Tuning an antibody Fv against an Actinomycetes RHIM domain-containing protein

The starting design is an antibody Fv that sits across several helical stretches and a loop of a RHIM domain-containing protein from Actinomycetes. All structures and binding outcomes here are computed predictions, with no assay behind them.

Target: MGLSDSLSLAALGAVALSEGITFLYDEARELLKRWRERRDREVVEVPGSAAGVLDAPLSAAEVADSVVARNAESLTSLRRALIEYAEEGRVPDPGDRGLLDTVDALRRVLEVAYGQRITFRGEQREPTGSGIDVAVEADVVEGYLAGLRARGGLHPGTEVRAEMRIGRVSAGGEAVGVDLDGRSG

Starting design: VH: QVQLVQSGAEVKKPGASVKVSCKASGYTFLNYAINWVRQAPRQGLEWMGMIKPFNGLTRYAQKFKDRVTMTRDTSTSTVYMELSSLRSEDTAVYYCARIKYRPTEGNADYWGQGTLVTVSS VL: DIVMTQTPLSLSVTPGQPASISCRSSESLDDDDDDTYLYWYLHKPGQPPQLLIYLVSDRLSGVPDRFSGSGSGTDFTLKISRVEAEDVGVYYCMQLKYYPITFGGGTKVEIK

Here is the predicted structure of the unmutated complex.
Amino acid sequence: MGLSDSLSLAALGAVALSEGITFLYDEARELLKRWRERRDREVVEVPGSAAGVLDAPLSAAEVADSVVARNAESLTSLRRALIEYAEEGRVPDPGDRGLLDTVDALRRVLEVAYGQRITFRGEQREPTGSGIDVAVEADVVEGYLAGLRARGGLHPGTEVRAEMRIGRVSAGGEAVGVDLDGRSG
Amino acid sequence: QVQLVQSGAEVKKPGASVKVSCKASGYTFLNYAINWVRQAPRQGLEWMGMIKPFNGLTRYAQKFKDRVTMTRDTSTSTVYMELSSLRSEDTAVYYCARIKYRPTEGNADYWGQGTLVTVSS
Amino acid sequence: DIVMTQTPLSLSVTPGQPASISCRSSESLDDDDDDTYLYWYLHKPGQPPQLLIYLVSDRLSGVPDRFSGSGSGTDFTLKISRVEAEDVGVYYCMQLKYYPITFGGGTKVEIK
């Protein structure tokens, strides 16, 4: 199974890995902050990023508040596990498998939330903003359900594959595989 | 054993720049970020920013973002803080510090001795 | 920015008597990972600041047990059970939860 992306992080030198850790740490902190400040809004707006550590720009996104809420504990604990590297300047060892797994775990949570890949310059991995597979399964949709929602579109060259298995859509309900223009609200 | 030794006091005119050095010894320089904190007369402590020596990555307080530059020289284990367009309000003692979120025995906070920068016309 | 408010601004204490310093933050310093990023420093004239208490209540090695910290959320307290001459200086609370790092305004402790 060639699906472990912690091994692609091992190809980074310590400098690039340190920059990637800091990027993921900061993104998680900002997402949690915006989520706490959302009041009664149902989405969290996340700006895009052209950070040099990325192999390509990260697109702006609207993240469903429920996605952040479901992952808030994981974002917090994974961020805490990386504080020595992100805040205190500890040099990451590209040979430390436990560290690479932690970094990749934080990245995966952010990729799910943002609906796009996050890839660092020098990795052997699908580019930032591409290769997103989304699968959603629900028995009944009574409101709005989207597999992927991104305000302002996706980075050029992004491929999205969405698969939805829905039992029933109630009157007034809507299910969308990919919503590039966003729905108001 | 861990020491952060700063450069000596400086007197500057408004509009000039100052560059304060902080030389580290007694530990692995690359493994710890260095913060800069200042204290103006009769005022409290104010954080200015930090630098990670390993890759040169910096964070600056918004107040100083357009005037401060932090750099390092890994061959001499030294960090630098440069503050430009000096004003009389920049008169302060400037500290470099290694700050630890979760200190442990033998791995704690360390602060430089401080550098007085006086800005006067 | 997280605003840190200390009270009182100064204390004049008879040697051997207790002292209590309050710090209030504009936002909760608690994190969901059970850490609370509140720290206490002592700044003596002619010396750099020195850390006394980290993560609200943990004493740094070498700090006398007459120093204790407590609190949660936005309200924190540093207590000195018996003030000694060597405790004179300005005490600062500091938060490390969010950038920029911010300090309280300081509390000057003097011996009467």
């Amino acid at each position: 199974m060639g699906l472990s992306d912690s091994l692609s992080l091992a190809a980074l030198g310590a400098v690039a890995l340190s920059e990637g850790i800091t990027f993921l740490y900061d993104e998680a902190r900002e997402l949690l902050k915006r989520w706490r400040e959302r009041r009664d809004r149902e989405v969290v707006e996340v700006p895009g990023s052209a950070a040099g550590v990325l192999d390509a720009p990260l697109s702006a996104a609207e993240v469903a508040d429920s996605v952040v809420a479901r992952n808030a504990e994981s974002l917090t604990s994974l961020r805490r596990a990386l504080i020595e590297y992100a805040e205190e300047g500890r040099v990451p060892d590209p040979g430390d498998r436990g560290l690479l797994d932690t970094v990749d775990a934080l990245r995966r949570v952010l990729e799910v939330a943002y609906g796009q890949r996050i890839t660092f310059r020098g990795e052997q991995r699908e580019p930032t903003g591409s290769g997103i597979d989304v699968a959603v399964e629900a028995d009944v949709v009574e409101g709005y359900l989207a597999g992927l929602r991104a305000r302002g579109g996706l980075h050029p060259g992004t491929e999205v594959r969405a698969e939805m298995r829905i039992g029933r859509v109630s009157a007034g309900g809507e299910a969308v595989g990919v919503d590039l223009d966003g729905r108001s609200g | 054993q861990v020491q952060l030794v700063q450069s000596g006091a400086e007197v500057k005119k408004p509009g000039a720049s100052v560059k304060v050095s902080c030389k580290a010894s007694g530990y692995t320089f690359l493994n710890y970020a260095i913060n800069w904190v200042r204290q103006a007369p009769r005022q409290g402590l104010e954080w200015m920013g930090m630098i990670k020596p390993f890759n040169g990555l910096t964070r600056y307080a918004q107040k100083f973002k357009d005037r401060v530059t932090m750099t390092r020289d890994t061959s001499t284990s030294t960090v630098y803080m440069e503050l430009s367009s000096l004003r009389s309000e920049d008169t302060a003692v400037y500290y470099c510090a290694r700050i630890k979120y979760r200190p442990t025995e033998g791995n704690a906070d360390y602060w430089g001795q401080g550098t007085l920068v006086t800005v006067s016309s | 920015d997280i605003v840190m408010t200390q009270t009182p601004l100064s204390l004049s204490v008879t040697p051997g008597q207790p002292a209590s310093i309050s710090c209030r933050s504009s936002e909760s310093l608690d994190d969901d990972d059970d850490d609370t990023y509140l720290y206490w420093y002592l700044h003596k004239p002619g010396q750099p600041p020195q850390l006394l208490i980290y993560l609200v209540s943990d004493r740094l090695s070498g700090v006398p047990d007459r120093f204790s910290g407590s609190g949660s959320g936005t309200d924190f307290t540093l207590k000195i059970s018996r003030v000694e001459a060597e405790d004179v200086g300005v005490y600062y609370c500091m938060q490390l939860k969010y950038y920029p790092i911010t300090f309280g305004g300081g509390t000057k402790v003097e011996i009467k």

Numbering is sequential along each chain. Binder residues always carry VH or VL, and residues without a chain label belong to the target.

At the centre, VH Asn31, VH Ala33, VH Lys100 and VH Tyr101 hold the target segment from Glu87 to Val91, where a helix runs into a loop. On one side, VH Phe54 covers a mostly nonpolar patch around Val15. On the other, aspartates in CDR-L1 pair with Arg80.

1. The first mutant changes VL Tyr99 to Lys in CDR-L3, where the tyrosine rests against Glu87 and hydrogen-bonds to it. According to the structural model, this greatly increases binding. The lysine forms a salt bridge with Glu87, and a full positive charge probably suits that carboxylate better than a neutral hydroxyl in this setting. This becomes the baseline, the best design so far, on which further changes are made.

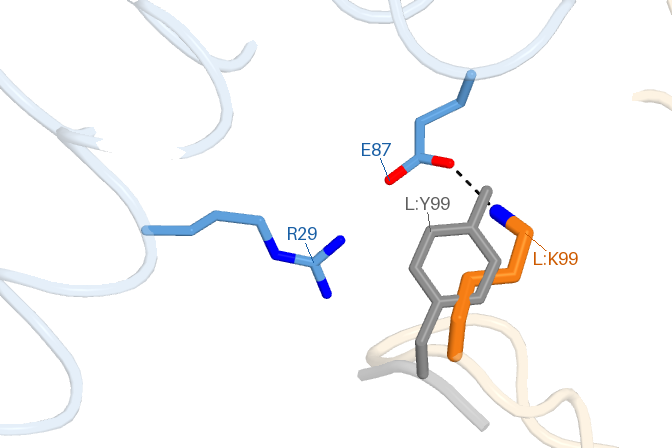
VL Tyr99 to Lys, with the old side chain in gray, the new one in orange, and target Arg29 and Glu87 in blue. In every panel, a dashed line is a polar contact in that particular model; the text counts only contacts that most of the models share.

2. Next is VH Phe54 to Arg in CDR-H2, where the ring lies against Ala14, Val15, Ser18 and Val91. The change makes predicted binding much weaker and is dropped. The mutant cannot be placed reliably on the target, so there are no new contacts to read. A likely cause is the cost of burying a charge against a largely hydrophobic surface.

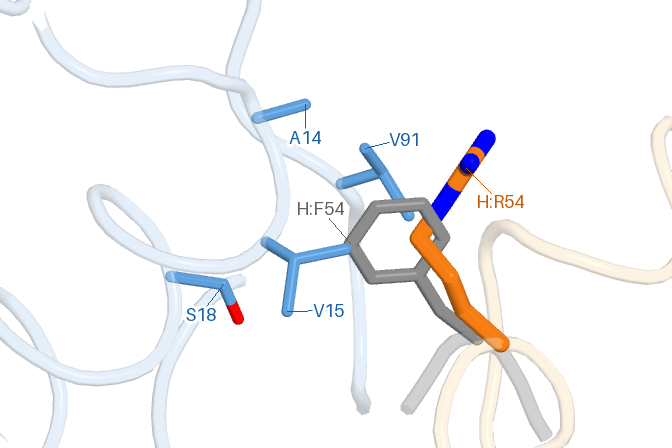
VH Phe54 to Arg, with target Ala14, Val15, Ser18 and Val91.

3. VH Arg102 to Asn replaces a CDR-H3 residue that sits near another positive charge, Arg80. The predicted effect is unfavorable for binding, and the baseline stays. The asparagine only grazes Glu88, while VH Asn31 gains packing against Val91 and VL Asp33 loses contact with Thr76. Removing an apparent repulsion is not enough here, and the contacts do not clearly say why.

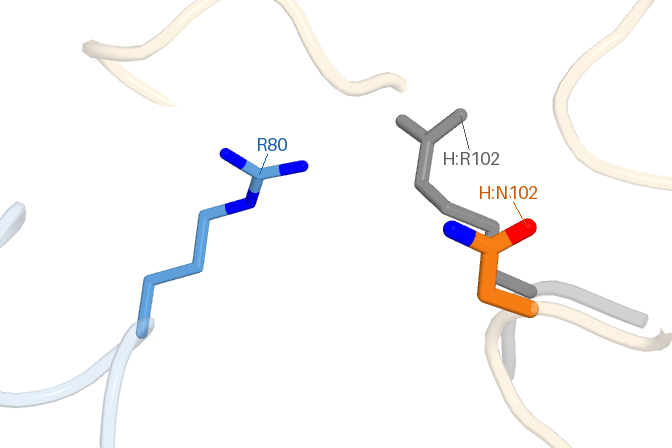
VH Arg102 to Asn, with target Arg80.

4. This mutant combines VH Lys52 to Ser, VH Lys100 to Arg and VL Asp35 to Gln. In the baseline, VH Lys52 hydrogen-bonds to Thr22 and the Ala86 backbone, VH Lys100 pairs with Glu84 and Glu88, and VL Asp35 pairs with Arg80. Bottom line: predicted binding is about the same, and none is kept. The arginine preserves the salt bridges, whereas the serine and glutamine hardly reach the target. Gains elsewhere, including a salt bridge from VL Asp31 to Arg29, may offset those losses.

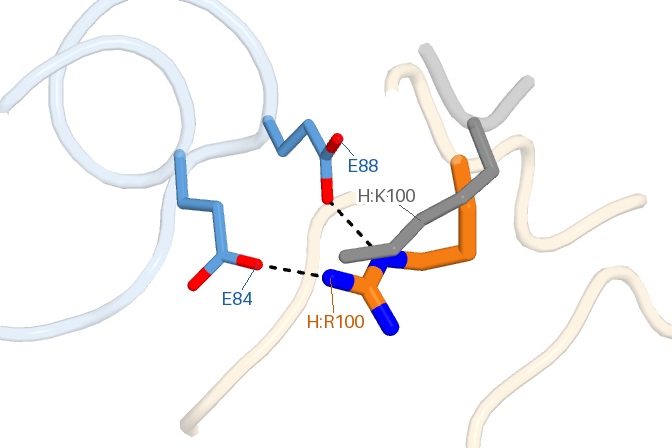
VH Lys100 to Arg, with target Glu84 and Glu88.

5. VH Tyr101 to Phe removes the hydroxyl from a CDR-H3 residue that lies across Ile83, Glu87 and Glu88 and bonds to Glu88 through its backbone. The mutant is predicted to perform on par with the baseline and is not adopted. Phenylalanine keeps all those contacts, suggesting that the hydroxyl adds little. VL Asp33 also lets go of Thr76 and Arg80 with no evident net cost.

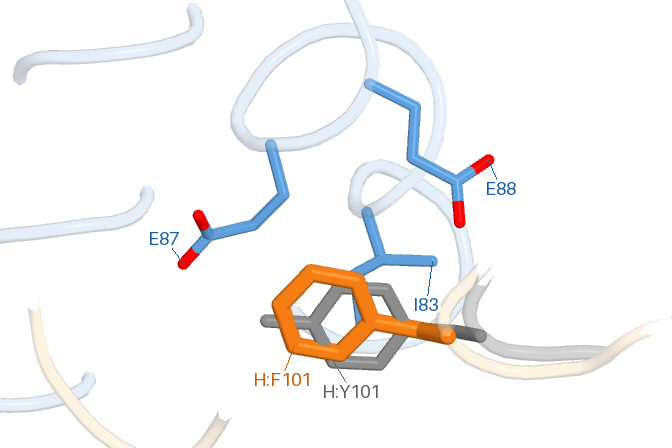
VH Tyr101 to Phe, with target Ile83, Glu87 and Glu88.

6. Here VH Asn31 to Tyr comes with VL Asp35 to Glu and VL Tyr98 to Asp. VH Asn31, in CDR-H1, bonds backbone to backbone with Arg90 and through its side chain to the Val91 backbone. VL Asp35 pairs with Arg80, and VL Tyr98 leans on Arg29 and hydrogen-bonds to Arg36. In the model, the combination sharply decreases binding, so it is discarded. VH Tyr31 trades the Val91 hydrogen bond for packing, VL Glu35 touches Arg80 without a salt bridge, and VL Asp98 scarcely meets Arg29. Each position gives up a polar interaction, so the blame cannot be assigned to one.

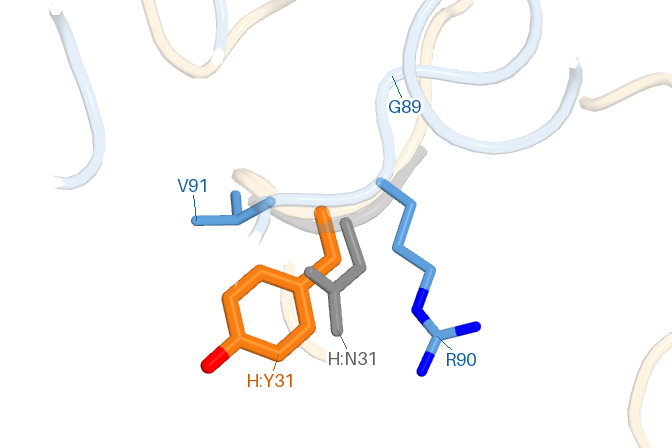
VH Asn31 to Tyr, with target Gly89, Arg90 and Val91.

7. VH Asn31 to Thr changes only the residue that bonds to the Arg90 and Val91 backbone. It makes predicted binding much weaker, and the asparagine stays. Threonine bonds to those residues through its own backbone, but the side-chain hydrogen bond is gone. Other contacts slip too, including VH Ala33 against Glu88 and VL Tyr98 to Arg36. The short, branched side chain may lack the geometry this loop favors.

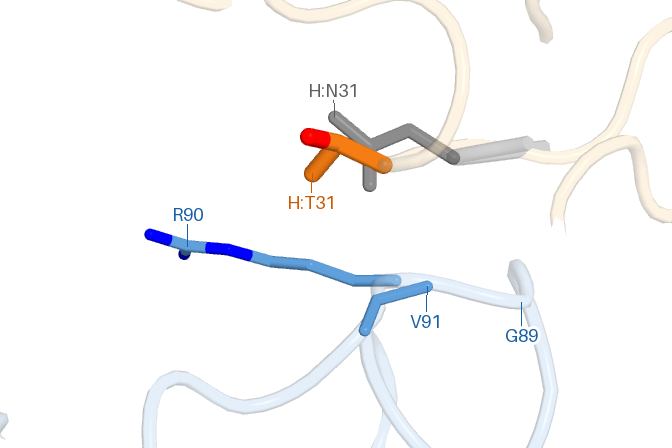
VH Asn31 to Thr, with target Gly89, Arg90 and Val91.

8. The next mutant has VH Ala33 to Lys, VH Met50 to Lys and VL Asp32 to Ser. VH Ala33 sits against Glu88 with a backbone hydrogen bond, VH Met50 just brushes Glu87, and VL Asp32 hydrogen-bonds to Thr76. The computed effect is neutral for binding, so the baseline stands. VH Lys33 keeps the backbone bond and adds one to the Glu87 backbone, VH Lys50 finds no stable partner, and VL Ser32 shifts to Arg29, Leu32, Lys33 and Arg36. Meanwhile VH Lys52 loses its bonds to Thr22 and Ala86, so gains and losses plausibly cancel.

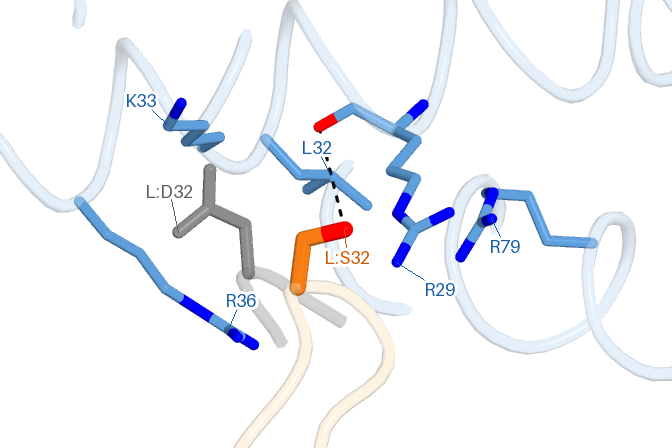
VL Asp32 to Ser, with the old binder laid onto the new pose, beside target Arg29, Leu32, Lys33, Arg36 and Arg79.

9. VH Asn31 to Ala trims away the amide that reaches the Val91 backbone. The upshot is much poorer predicted binding, and the change is dropped. Like threonine, alanine makes only backbone bonds to Arg90 and Val91. With no losses seen elsewhere, this suggests that the shape and polarity of the asparagine side chain matter in this baseline.

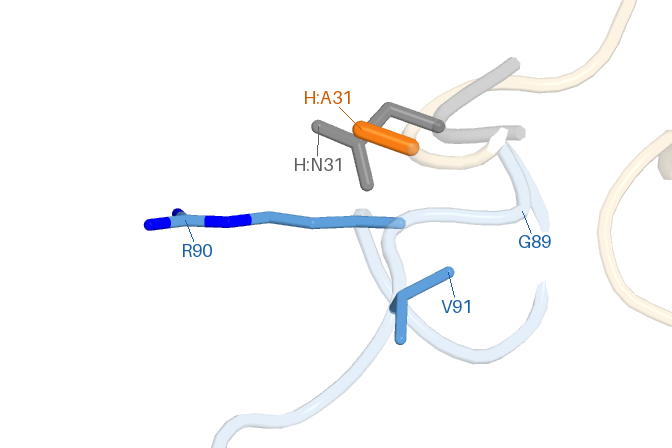
VH Asn31 to Ala, with target Gly89, Arg90 and Val91.

10. Now VH Phe54 to Leu, VH Tyr101 to Arg and VL Lys97 to Glu arrive together. VH Phe54 covers the Val15 patch, VH Tyr101 spans Ile83, Glu87 and Glu88, and VL Lys97 sits near the like-charged Arg36. The mutant is predicted to perform better than the baseline and replaces it. Leucine retains hydrophobic contact with Val15 and Val91. Arginine keeps the tyrosine's packing and backbone bond while adding salt bridges to Glu87 and Glu88, and glutamate pairs with Arg79 and Arg80. Better charge matching is the likely reason, though no change is tested alone. The gain comes even though VH Asn31 loses its Val91 bond and VH Lys100 its Glu84 bridge.

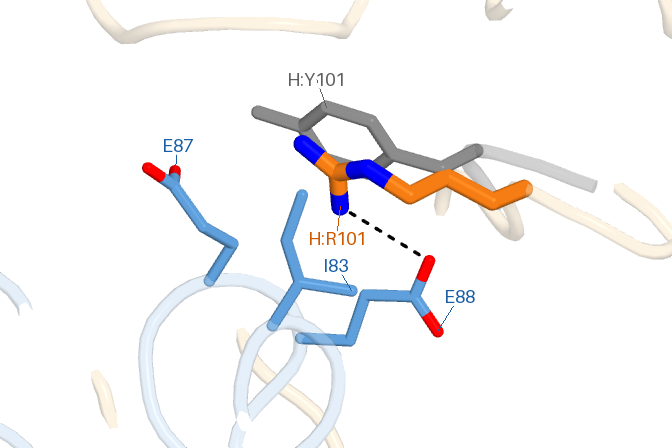
VH Tyr101 to Arg, with target Ile83, Glu87 and Glu88.

11. VH Asn55 to Arg lengthens a CDR-H2 residue that only skims Val15 and Glu19. According to the model, it decreases binding, so it is not kept. The arginine lies against Val15 and forms a salt bridge with Glu19, and VH Lys100 regains Glu84. However, VH Lys52 loses its bond to Thr22, and VL Asp31 its packing against Arg80. A bulky positive residue so near VH Lys52 may disturb more than its salt bridge repays.

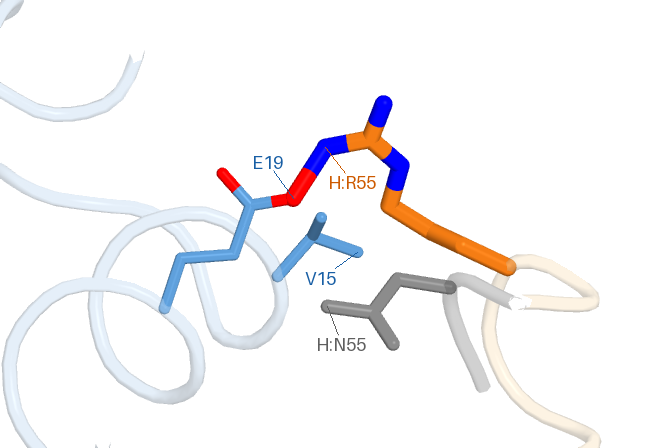
VH Asn55 to Arg, with target Val15 and Glu19.

12. VH Tyr32 to His alters a CDR-H1 residue in marginal contact with Glu88 and Gly89. It makes predicted binding stronger and joins the baseline. Histidine touches the same residues just as lightly, and VH Lys100 loses its salt bridge to Glu88, so the contacts do not explain the gain.

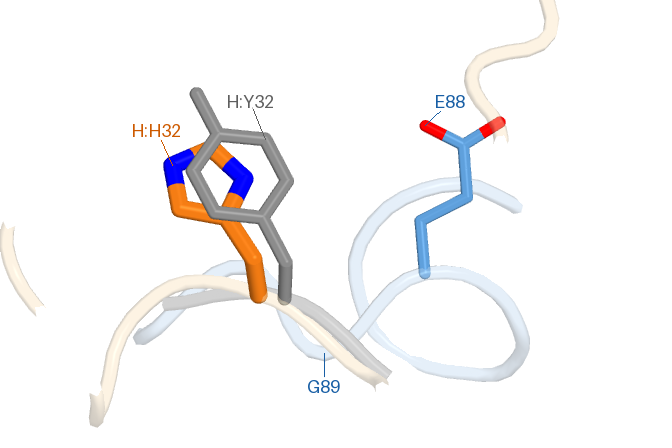
VH Tyr32 to His, with target Glu88 and Gly89.

13. This mutant carries VH Asn31 to Asp, VH Ala33 to Ser and VL Lys99 to Tyr. In the current baseline, VH Asn31 only grazes Glu88 through Val91, VH Ala33 holds Glu88, and VL Lys99 lies near Arg29 without its Glu87 bridge. The predicted effect is neutral, and the changes are left out. Aspartate bonds backbone to backbone with Arg90, serine adds bonds to the Glu87 and Gly89 backbone, and tyrosine rests on Glu87. Aspartate may be tolerated because it is shaped like asparagine, or the serine's bonds may mask losses at the other positions.

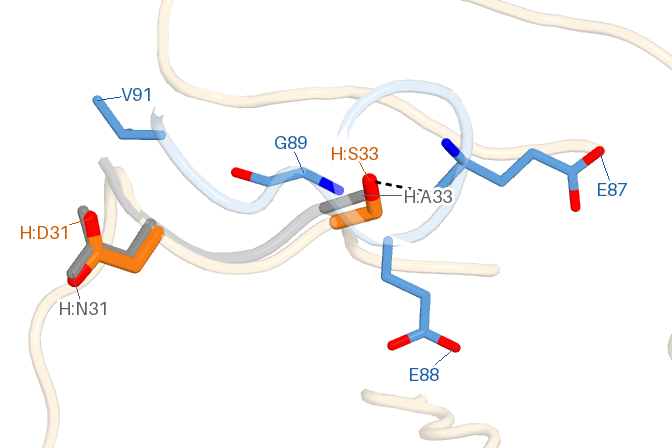
VH Ala33 to Ser and VH Asn31 to Asp, with target Glu87, Glu88, Gly89 and Val91.

14. VH Asn55 to Asp puts a negative charge on a residue that now hydrogen-bonds to Glu19. Bottom line: improved predicted binding, and the change is kept. Aspartate bonds to Ser18 while resting against Glu19. VH Lys52 exchanges its Ala86 bond for bonds to Ser18 and the Tyr85 backbone, and VH Leu54 reaches Ala14. A short acid may help position VH Lys52, which would also fit the poorer result with arginine here.

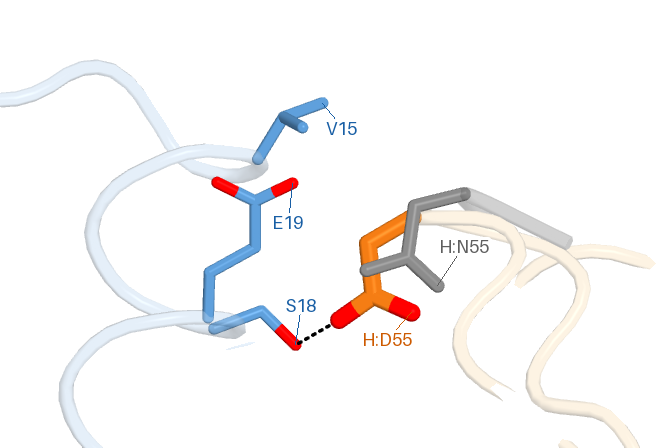
VH Asn55 to Asp, with target Val15, Ser18 and Glu19.

That last mutant is the best overall, with a confidently modelled interface and far better predicted binding than the start. It carries VH Tyr32 to His, VH Phe54 to Leu, VH Asn55 to Asp, VH Tyr101 to Arg, VL Lys97 to Glu and VL Tyr99 to Lys.

Final design: VH: QVQLVQSGAEVKKPGASVKVSCKASGYTFLNHAINWVRQAPRQGLEWMGMIKPLDGLTRYAQKFKDRVTMTRDTSTSTVYMELSSLRSEDTAVYYCARIKRRPTEGNADYWGQGTLVTVSS VL: DIVMTQTPLSLSVTPGQPASISCRSSESLDDDDDDTYLYWYLHKPGQPPQLLIYLVSDRLSGVPDRFSGSGSGTDFTLKISRVEAEDVGVYYCMQLEYKPITFGGGTKVEIK

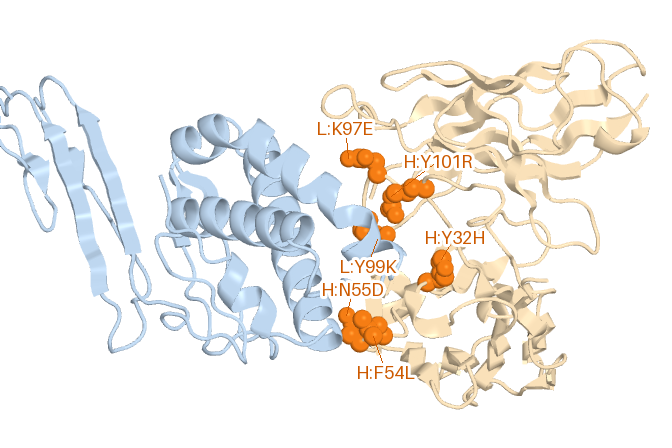
The final complex, with the target in pale blue, the binder in pale orange and side chains that differ from the start as orange spheres.

For this target, the predictions favor positive side chains around Glu87 and Glu88, supplied in the final model by VH Lys100, VH Arg101 and VL Lys99, and an acid at VL 97 facing Arg80. Backbone hydrogen bonds from VH 31 and VH 33 hold Arg90 and Glu88, with asparagine the safest choice at VH 31 and histidine preferred to tyrosine at VH 32. In CDR-H2, they favor a hydrophobic residue at VH 54 against Val15 and Val91, and aspartate at VH 55, with VH Lys52 bonding to Ser18 and Thr22.

They argue against arginine at VH 54 or VH 55, threonine or alanine at VH 31, and asparagine at VH 102. Check each charge change together with its neighbours, because a mutant can gain a salt bridge or shed a repulsion and still be predicted to bind more weakly.